# Reading an antibody interface, swap by swap

The target is an antitoxin SocA-like Panacea domain-containing protein from Bradyrhizobium, possibly just one domain of it: MVFVIEAKMNIQDACDYIIVRLTEDGGFLNVLKLHKLLYYCQAWSLAFGRGPLFPQNSFQAWVHGPLSRAVYDRFVQTKAMYSSVGLPDVRQGFDPMGLTEADRAFINSVLEVYAPLSGDQLEEMTHREEPWIEARAGVSASSATWVSSLKQRSIA

The starting binder is an antibody Fv with a heavy and a light chain: VH: QVQLQQPGAELVRPGASVKLSCKASGYLGSLDRFNWFKQRPDQGLEWIGRISVFFGTPHYNQKFKDKAILTVDRSSSTAYMQLSSLTSEDSAVYYCTREVYDRETGFLLMYWGQGTSVTVSS VL: DVVMTQTPLSLPVSLGDQASISCRSSQTLVDNFGNTLLHWYLQKPGQSPKLLIYKVSDRASGVPDRFSGSGSGTDFTLKISRVEAEDLGVYFCSQSVQIPITFGGGTKLEIK

This is the structural model for those sequences.
Amino acid sequence: MVFVIEAKMNIQDACDYIIVRLTEDGGFLNVLKLHKLLYYCQAWSLAFGRGPLFPQNSFQAWVHGPLSRAVYDRFVQTKAMYSSVGLPDVRQGFDPMGLTEADRAFINSVLEVYAPLSGDQLEEMTHREEPWIEARAGVSASSATWVSSLKQRSIA
Amino acid sequence: QVQLQQPGAELVRPGASVKLSCKASGYLGSLDRFNWFKQRPDQGLEWIGRISVFFGTPHYNQKFKDKAILTVDRSSSTAYMQLSSLTSEDSAVYYCTREVYDRETGFLLMYWGQGTSVTVSS
Amino acid sequence: DVVMTQTPLSLPVSLGDQASISCRSSQTLVDNFGNTLLHWYLQKPGQSPKLLIYKVSDRASGVPDRFSGSGSGTDFTLKISRVEAEDLGVYFCSQSVQIPITFGGGTKLEIK
């Protein structure tokens, strides 16, 4: 019997890869959009039955949709949610060759679908999806960021 | 200390092809990019295209899309440009450049080769 | 394509003079990060272009402070406060905000 071994990915490596990939294509990227693209990478990994792509990370249901605490903490001192993200923001020493070809192909497939949309369009999509709606249940929609883990479930 | 080596001159016949080389000192970073420029006397610099080391997908100026083919060989740290169907209009100096990300400036610094003088002569 | 227009085409000077070169772009040169990607190069005879100024006003490493860049919108200027013999050659402005990368037609700085 051959077991499919779940490929573990560091969310910061995926983050940097997305920055480098979209820079190569001339695509627009801000912090909001970055969070949404990472969320959809995780969501589709779960939908394909591969388990969480970022097993040490969960996404929280913020007013701005699903957001990674680890990525938020990385950028909070230098960027606002709508601040542009580019090559200056890539970690020193990051090399996309450090990701497997399969992991890069997976991220590329997600980007093909979602990268043409704006961060605001992606946020609005997540607001209409069950994972965010359920995580927000009973939480005030005030200006304060609500911190809660999104439930891991298939979006398909 | 980034240096690019280009051949000094190439003499070629009309209708032939030539493959110009641009060898970088040291190892290529995955995020490095190579550009190629054409300069004829009394004409400005024209950008021919760009190729990234990691992605390997070239981007061309539309004017040169059917003239030039860009490749990069990471193992030899060498970028190449092949020019095809040469005419006298292709006689020029061709520069390669290497873009290297510099964290101190936050900018992709561009390092220029010395240029290759291509002469198309019947 | 972004058109880059330089004036003058030839700029005769005496050593020690101030020199001023103008560059106009057909559109703004601001990227998504708010950087204005307008650059200045010097090309000496028989040599490749060498970067002098990047992002309008930032001097490249090793470039003397007698070189200064300024401008905004579509109008940009390179100034040389005291021209030295090693400053002679052809100056180009360039934009890198979008492909194709484009250059001005050049300004030849030469001795009267």

The site combines a helical stretch of the target, from Y17 to D25, with a run of loops and short helical pieces from S84 to M97, and R104 nearby. All three heavy CDRs reach it, as does light CDR-L1. Numbering runs sequentially along each chain, and residues not marked heavy or light belong to the target.

Every structure and outcome here is computed, not measured. Each trial alters the parent sequence, meaning the best design so far, and is compared with it.

## The rim and CDR-H2

Heavy G106 in CDR-H3 grazes P88, while light D58 in CDR-L2 has no lasting contact. Do heavy G106Q and light D58N reduce affinity for the target? No, they raise predicted affinity, and both join the parent sequence. Neither new residue holds onto the target, and light N32 loses its packing against F28, so the contacts leave the gain unexplained.

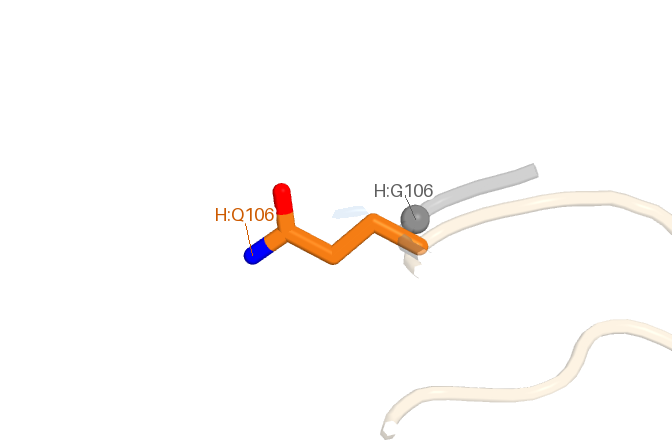
Heavy G106Q, with no target residue near enough to draw; close-ups show the old side chain in gray, the new one in orange and target residues in blue. Only one of the repeated predictions is pictured each time, with dashes for its possible hydrogen bonds; the discussion ignores those that don't recur across predictions.

Heavy S52 in CDR-H2 just brushes E24. Is there any binding benefit from heavy S52E? None: it is a large predicted liability, and the model cannot place the antibody with confidence. A longer, negative side chain probably sits badly beside the acidic E24 and D25.

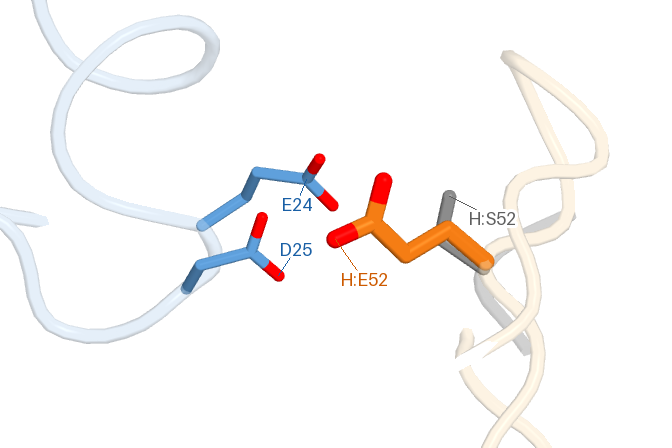
Heavy S52E near E24 and D25, laid onto the parent's pose.

Heavy F55 in CDR-H2 lies against V20, R21 and E24, and heavy Y101 in CDR-H3 against L87. Do heavy F55G and Y101F make a stronger binder, a weaker one, or no change? A much weaker one, by prediction. Heavy G55 only skims E24, heavy F101 moves to P88, and heavy F54 picks up Y17. Stripping a ring off the helix is the likelier cause, though the swaps are not tested apart.

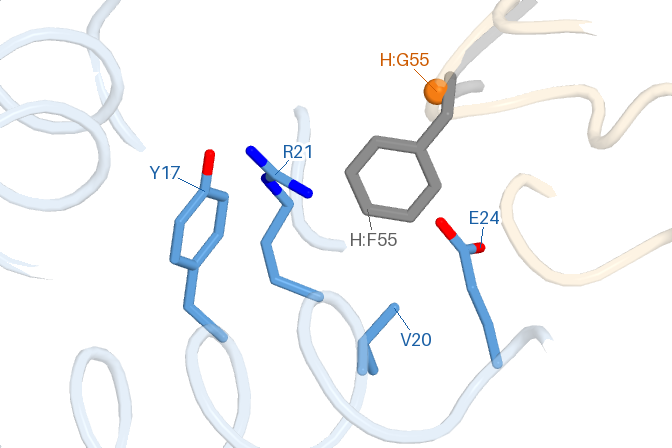
Heavy F55G with Y17, V20, R21 and E24.

## CDR-H3 and CDR-L1 along the target's loops

Heavy L109 in CDR-H3 makes no steady contact. Does heavy L109R help the binder stick? Yes, modelled binding improves, and the swap is carried forward. The arginine also stays off the target, but light F33 now reaches P88. The effect may be indirect, through how the loops settle.

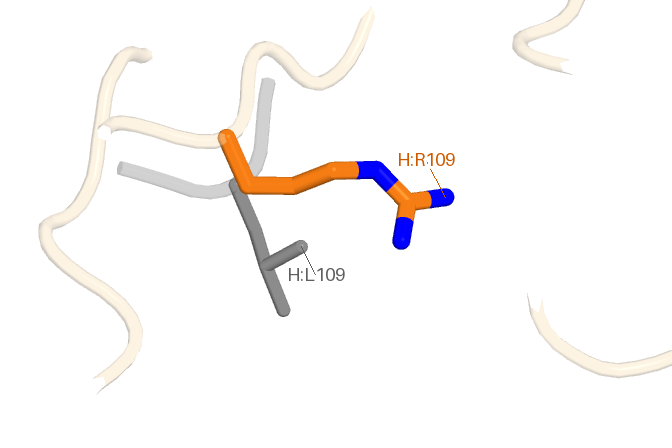
Heavy L109R, with no target residue close enough to show.

Heavy R103 in CDR-H3 hydrogen-bonds to the V90 backbone and rests on Q92, while light N32 in CDR-L1 only brushes S84. Do heavy R103S and light N32E do anything to binding? Yes, they sharply weaken it in the prediction. Light E32 settles against S84, but heavy S103 loses hold of the target. Serine is presumably too short to reach the backbone as arginine does, though the glutamate may share the blame.

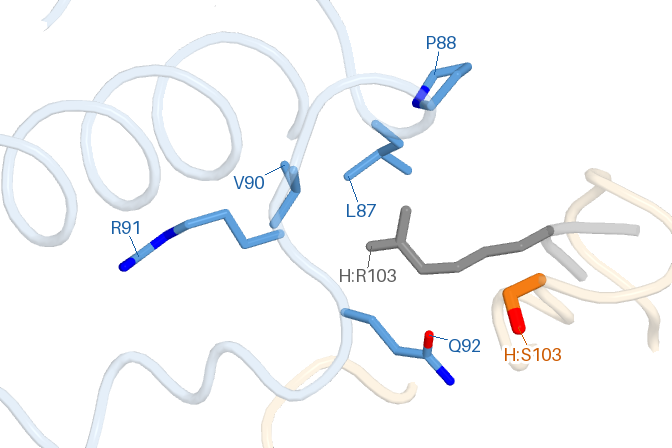
Heavy R103S with L87, P88, V90, R91 and Q92.

## The helix face and the P96 patch

In the parent sequence, heavy F55 covers V20, R21 and E24, and light N32 grazes S84. Do heavy F55L and light N32H lower affinity? Yes, predicted affinity falls steeply. Heavy L55 keeps only E24, light H32 meets F28, and heavy F54 trades R104 for Y17. Heavy R33 gains a hydrogen bond to the E24 backbone and heavy R50 a salt bridge to D25, yet these do not compensate. The helix seems to favor a broad ring over a smaller greasy group.

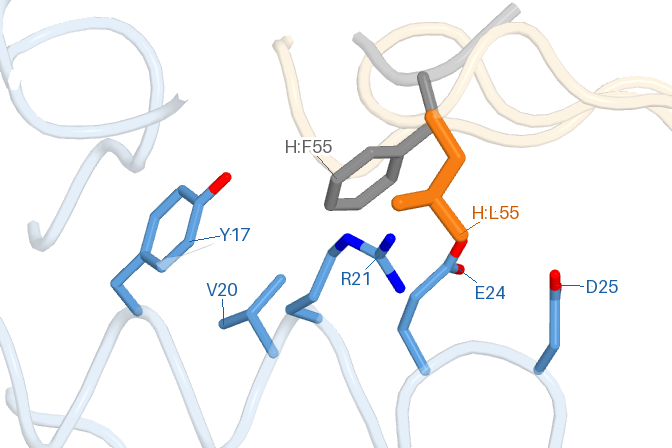
Heavy F55L with Y17, V20, R21, E24 and D25.

Heavy F54 sits on P96, M97 and R104, next to heavy F55 on the helix. Does binding gain anything from heavy F54R and F55D? No, the predicted cost is large, and no reliable pose emerges. Charges probably suit this greasy surface poorly, especially with arginine headed toward R104 and aspartate toward E24.

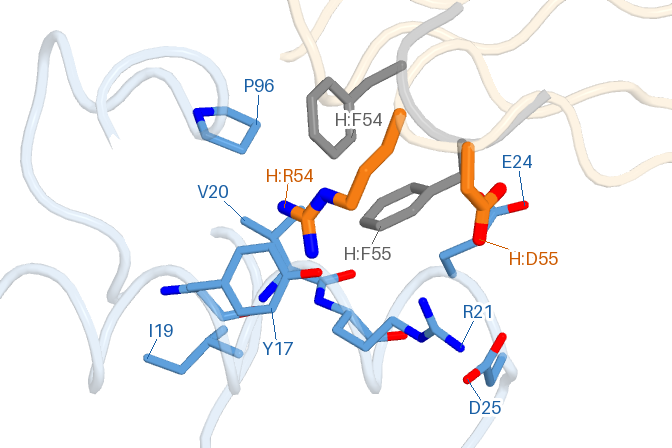
Heavy F54R and F55D laid onto the parent's pose, with Y17, I19, V20, R21, E24, D25 and P96.

Light F33 lies along S84, V85, G86 and P88, while heavy F54 covers P96, M97 and R104. Where do heavy F54L and light F33Y fall: stronger, weaker or unchanged? Far weaker, the model says. Light Y33 gives up S84 but hydrogen-bonds to D89 and the G86 backbone. Heavy R33 gains a salt bridge to E24, and heavy F55 reaches Y17. However, heavy L54 misses R104 and heavy S30 slips off P96, so lost packing may outweigh the new bonds.

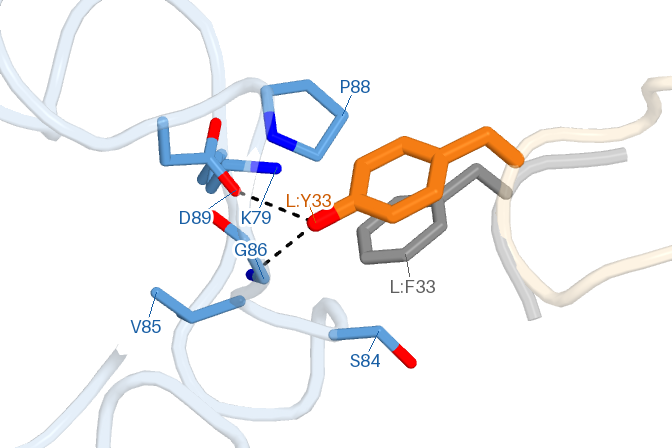
Light F33Y with K79, S84, V85, G86, P88 and D89.

Heavy S52 still just skims E24. Does heavy S52E improve binding now that the parent sequence carries heavy R109? No, predicted binding is again much worse. This time there is a pose, with heavy E52 pressed against E24 and heavy R33 bonded to that residue's backbone. Crowding two carboxylates together is the likely problem.

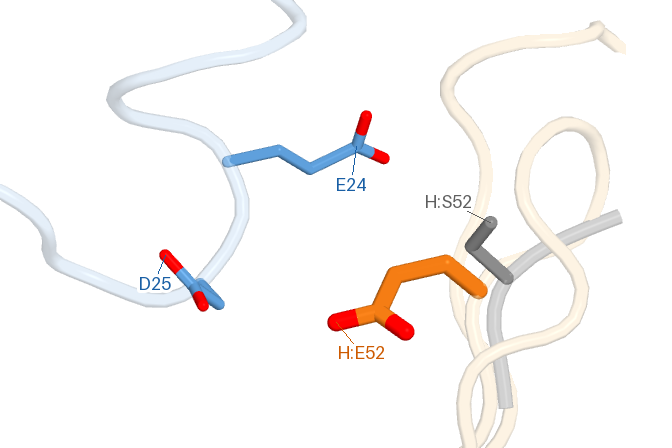
Heavy S52E beside E24 and D25.

Do heavy S52Y, beside E24, and heavy F54Y, over P96, M97 and R104, affect binding at all? Yes, they are predicted to weaken it greatly, leaving no trustworthy pose. Together with the glutamate results, this suggests little room at heavy 52, although the extra hydroxyl at heavy 54 could also hurt.

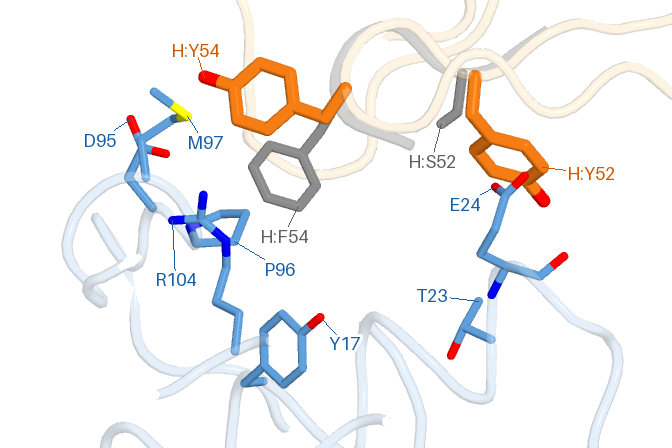
Heavy F54Y and S52Y laid onto the parent's pose, with Y17, T23, E24, D95, P96, M97 and R104.

Heavy L31 in CDR-H1 touches V20 and P96, sharing that proline with heavy F54. Do heavy L31F and F54T cost affinity? Yes, computed affinity drops. Heavy F31 leaves P96 and spreads over V20, T23, E24 and L87, while heavy T54 keeps P96 and M97 but not R104. Heavy S30 loses its hydrogen bond to D95 and meets F94, and heavy R33 and S52 engage E24. The new ring may only partly replace the lost one.

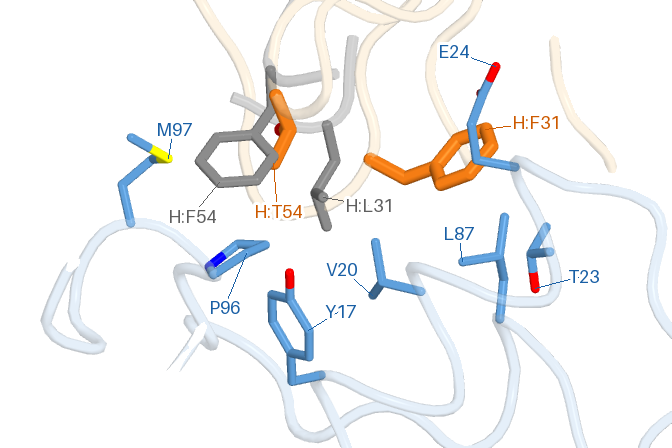
Heavy L31F and F54T with Y17, V20, T23, E24, L87, P96 and M97.

## CDR-H2 and the CDR-H3 edge at L87

Heavy P58 in CDR-H2 has no steady contact, and heavy L108 in CDR-H3 leans on L87. Is there any benefit from heavy P58T and L108N? Yes, a predicted benefit, and both enter the parent sequence. Heavy T58 stays off the target and heavy N108 merely grazes L87. Elsewhere, heavy R33 forms a salt bridge with E24, heavy S52 closes on E24, and heavy F55 adds Y17. Removing the rigid proline may let CDR-H2 seat better, but either swap could be responsible.

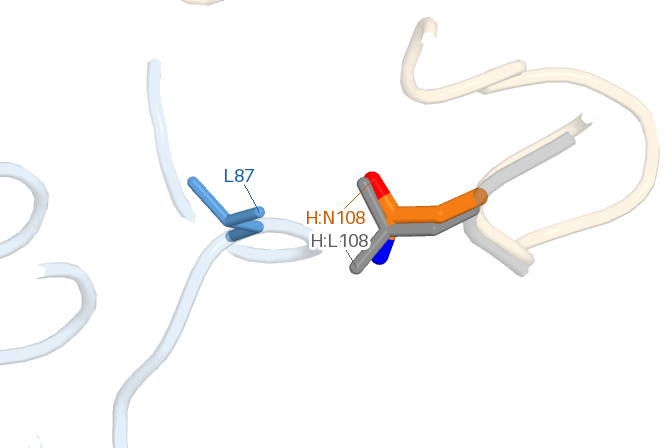
Heavy L108N beside L87.

Heavy N108 now brushes L87, and heavy F54 still covers P96, M97 and R104. Do heavy F54Y and N108K give stronger, weaker or unchanged binding? Much weaker, as modelled. Heavy Y54 keeps those partners and adds a hydrogen bond to R104, heavy K108 still only grazes L87, and heavy R33 bonds to the E24 backbone. But heavy S30 comes off P96 and heavy S52 off E24. The hydroxyl may nudge the loops out of place, though the lysine cannot be ruled out.

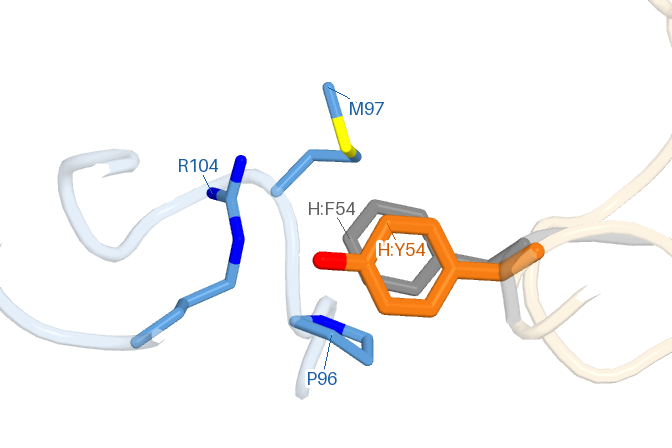
Heavy F54Y with P96, M97 and R104.

Heavy T57 in CDR-H2 lightly touches R21, E24 and D25, and heavy T58 has no lasting contact. Do heavy T57S and T58P make the binder stick better? No, predicted binding worsens. Heavy S57 skims only E24, and the restored proline stays off the target. This fits a preference for threonine at heavy 58, but the lost methyl at heavy 57 could matter too.

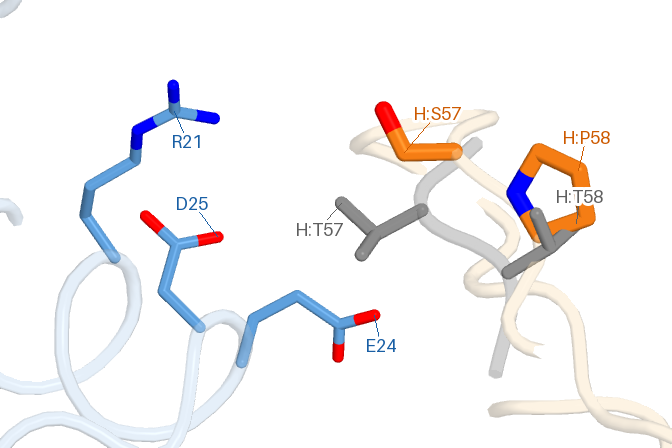
Heavy T57S and T58P with R21, E24 and D25.

## What this target wants

The best design carries heavy P58T, G106Q, L108N and L109R, plus light D58N. It has a confidently modelled interface and is predicted to bind far better than the start: VH: QVQLQQPGAELVRPGASVKLSCKASGYLGSLDRFNWFKQRPDQGLEWIGRISVFFGTTHYNQKFKDKAILTVDRSSSTAYMQLSSLTSEDSAVYYCTREVYDRETQFNRMYWGQGTSVTVSS VL: DVVMTQTPLSLPVSLGDQASISCRSSQTLVDNFGNTLLHWYLQKPGQSPKLLIYKVSNRASGVPDRFSGSGSGTDFTLKISRVEAEDLGVYFCSQSVQIPITFGGGTKLEIK

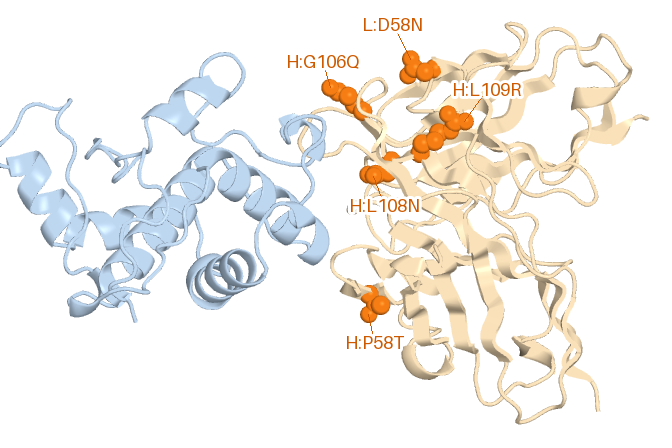
The final complex, with the target in pale blue, the binder in pale orange and side chains that differ from the start as orange spheres.

The predictions favor phenylalanine at heavy 54, over P96, M97 and R104, and at heavy 55, across Y17, V20, R21, E24 and P96. Every variant that replaces either ring fares worse, though each also carries a second swap. Beside them, heavy L31 supplies nonpolar packing on V20 and P96, and heavy S30 a hydrogen bond to D95.

Around E24, the favored arrangement is a small serine at heavy 52, a salt bridge from heavy R33 and a backbone hydrogen bond from heavy H59. Along L87 and P88, it is the rings of heavy Y101 and light F33, with light N32 at S84 and the long heavy R103 bonding to the P88 and V90 backbone.

The predictions argue against acid or bulk at heavy 52, charges in place of the CDR-H2 rings, shortening heavy 103, and trading packing for extra hydrogen bonds. The modelled gains all come from leaving that core intact and putting polar side chains at its margins, where they hardly touch the target.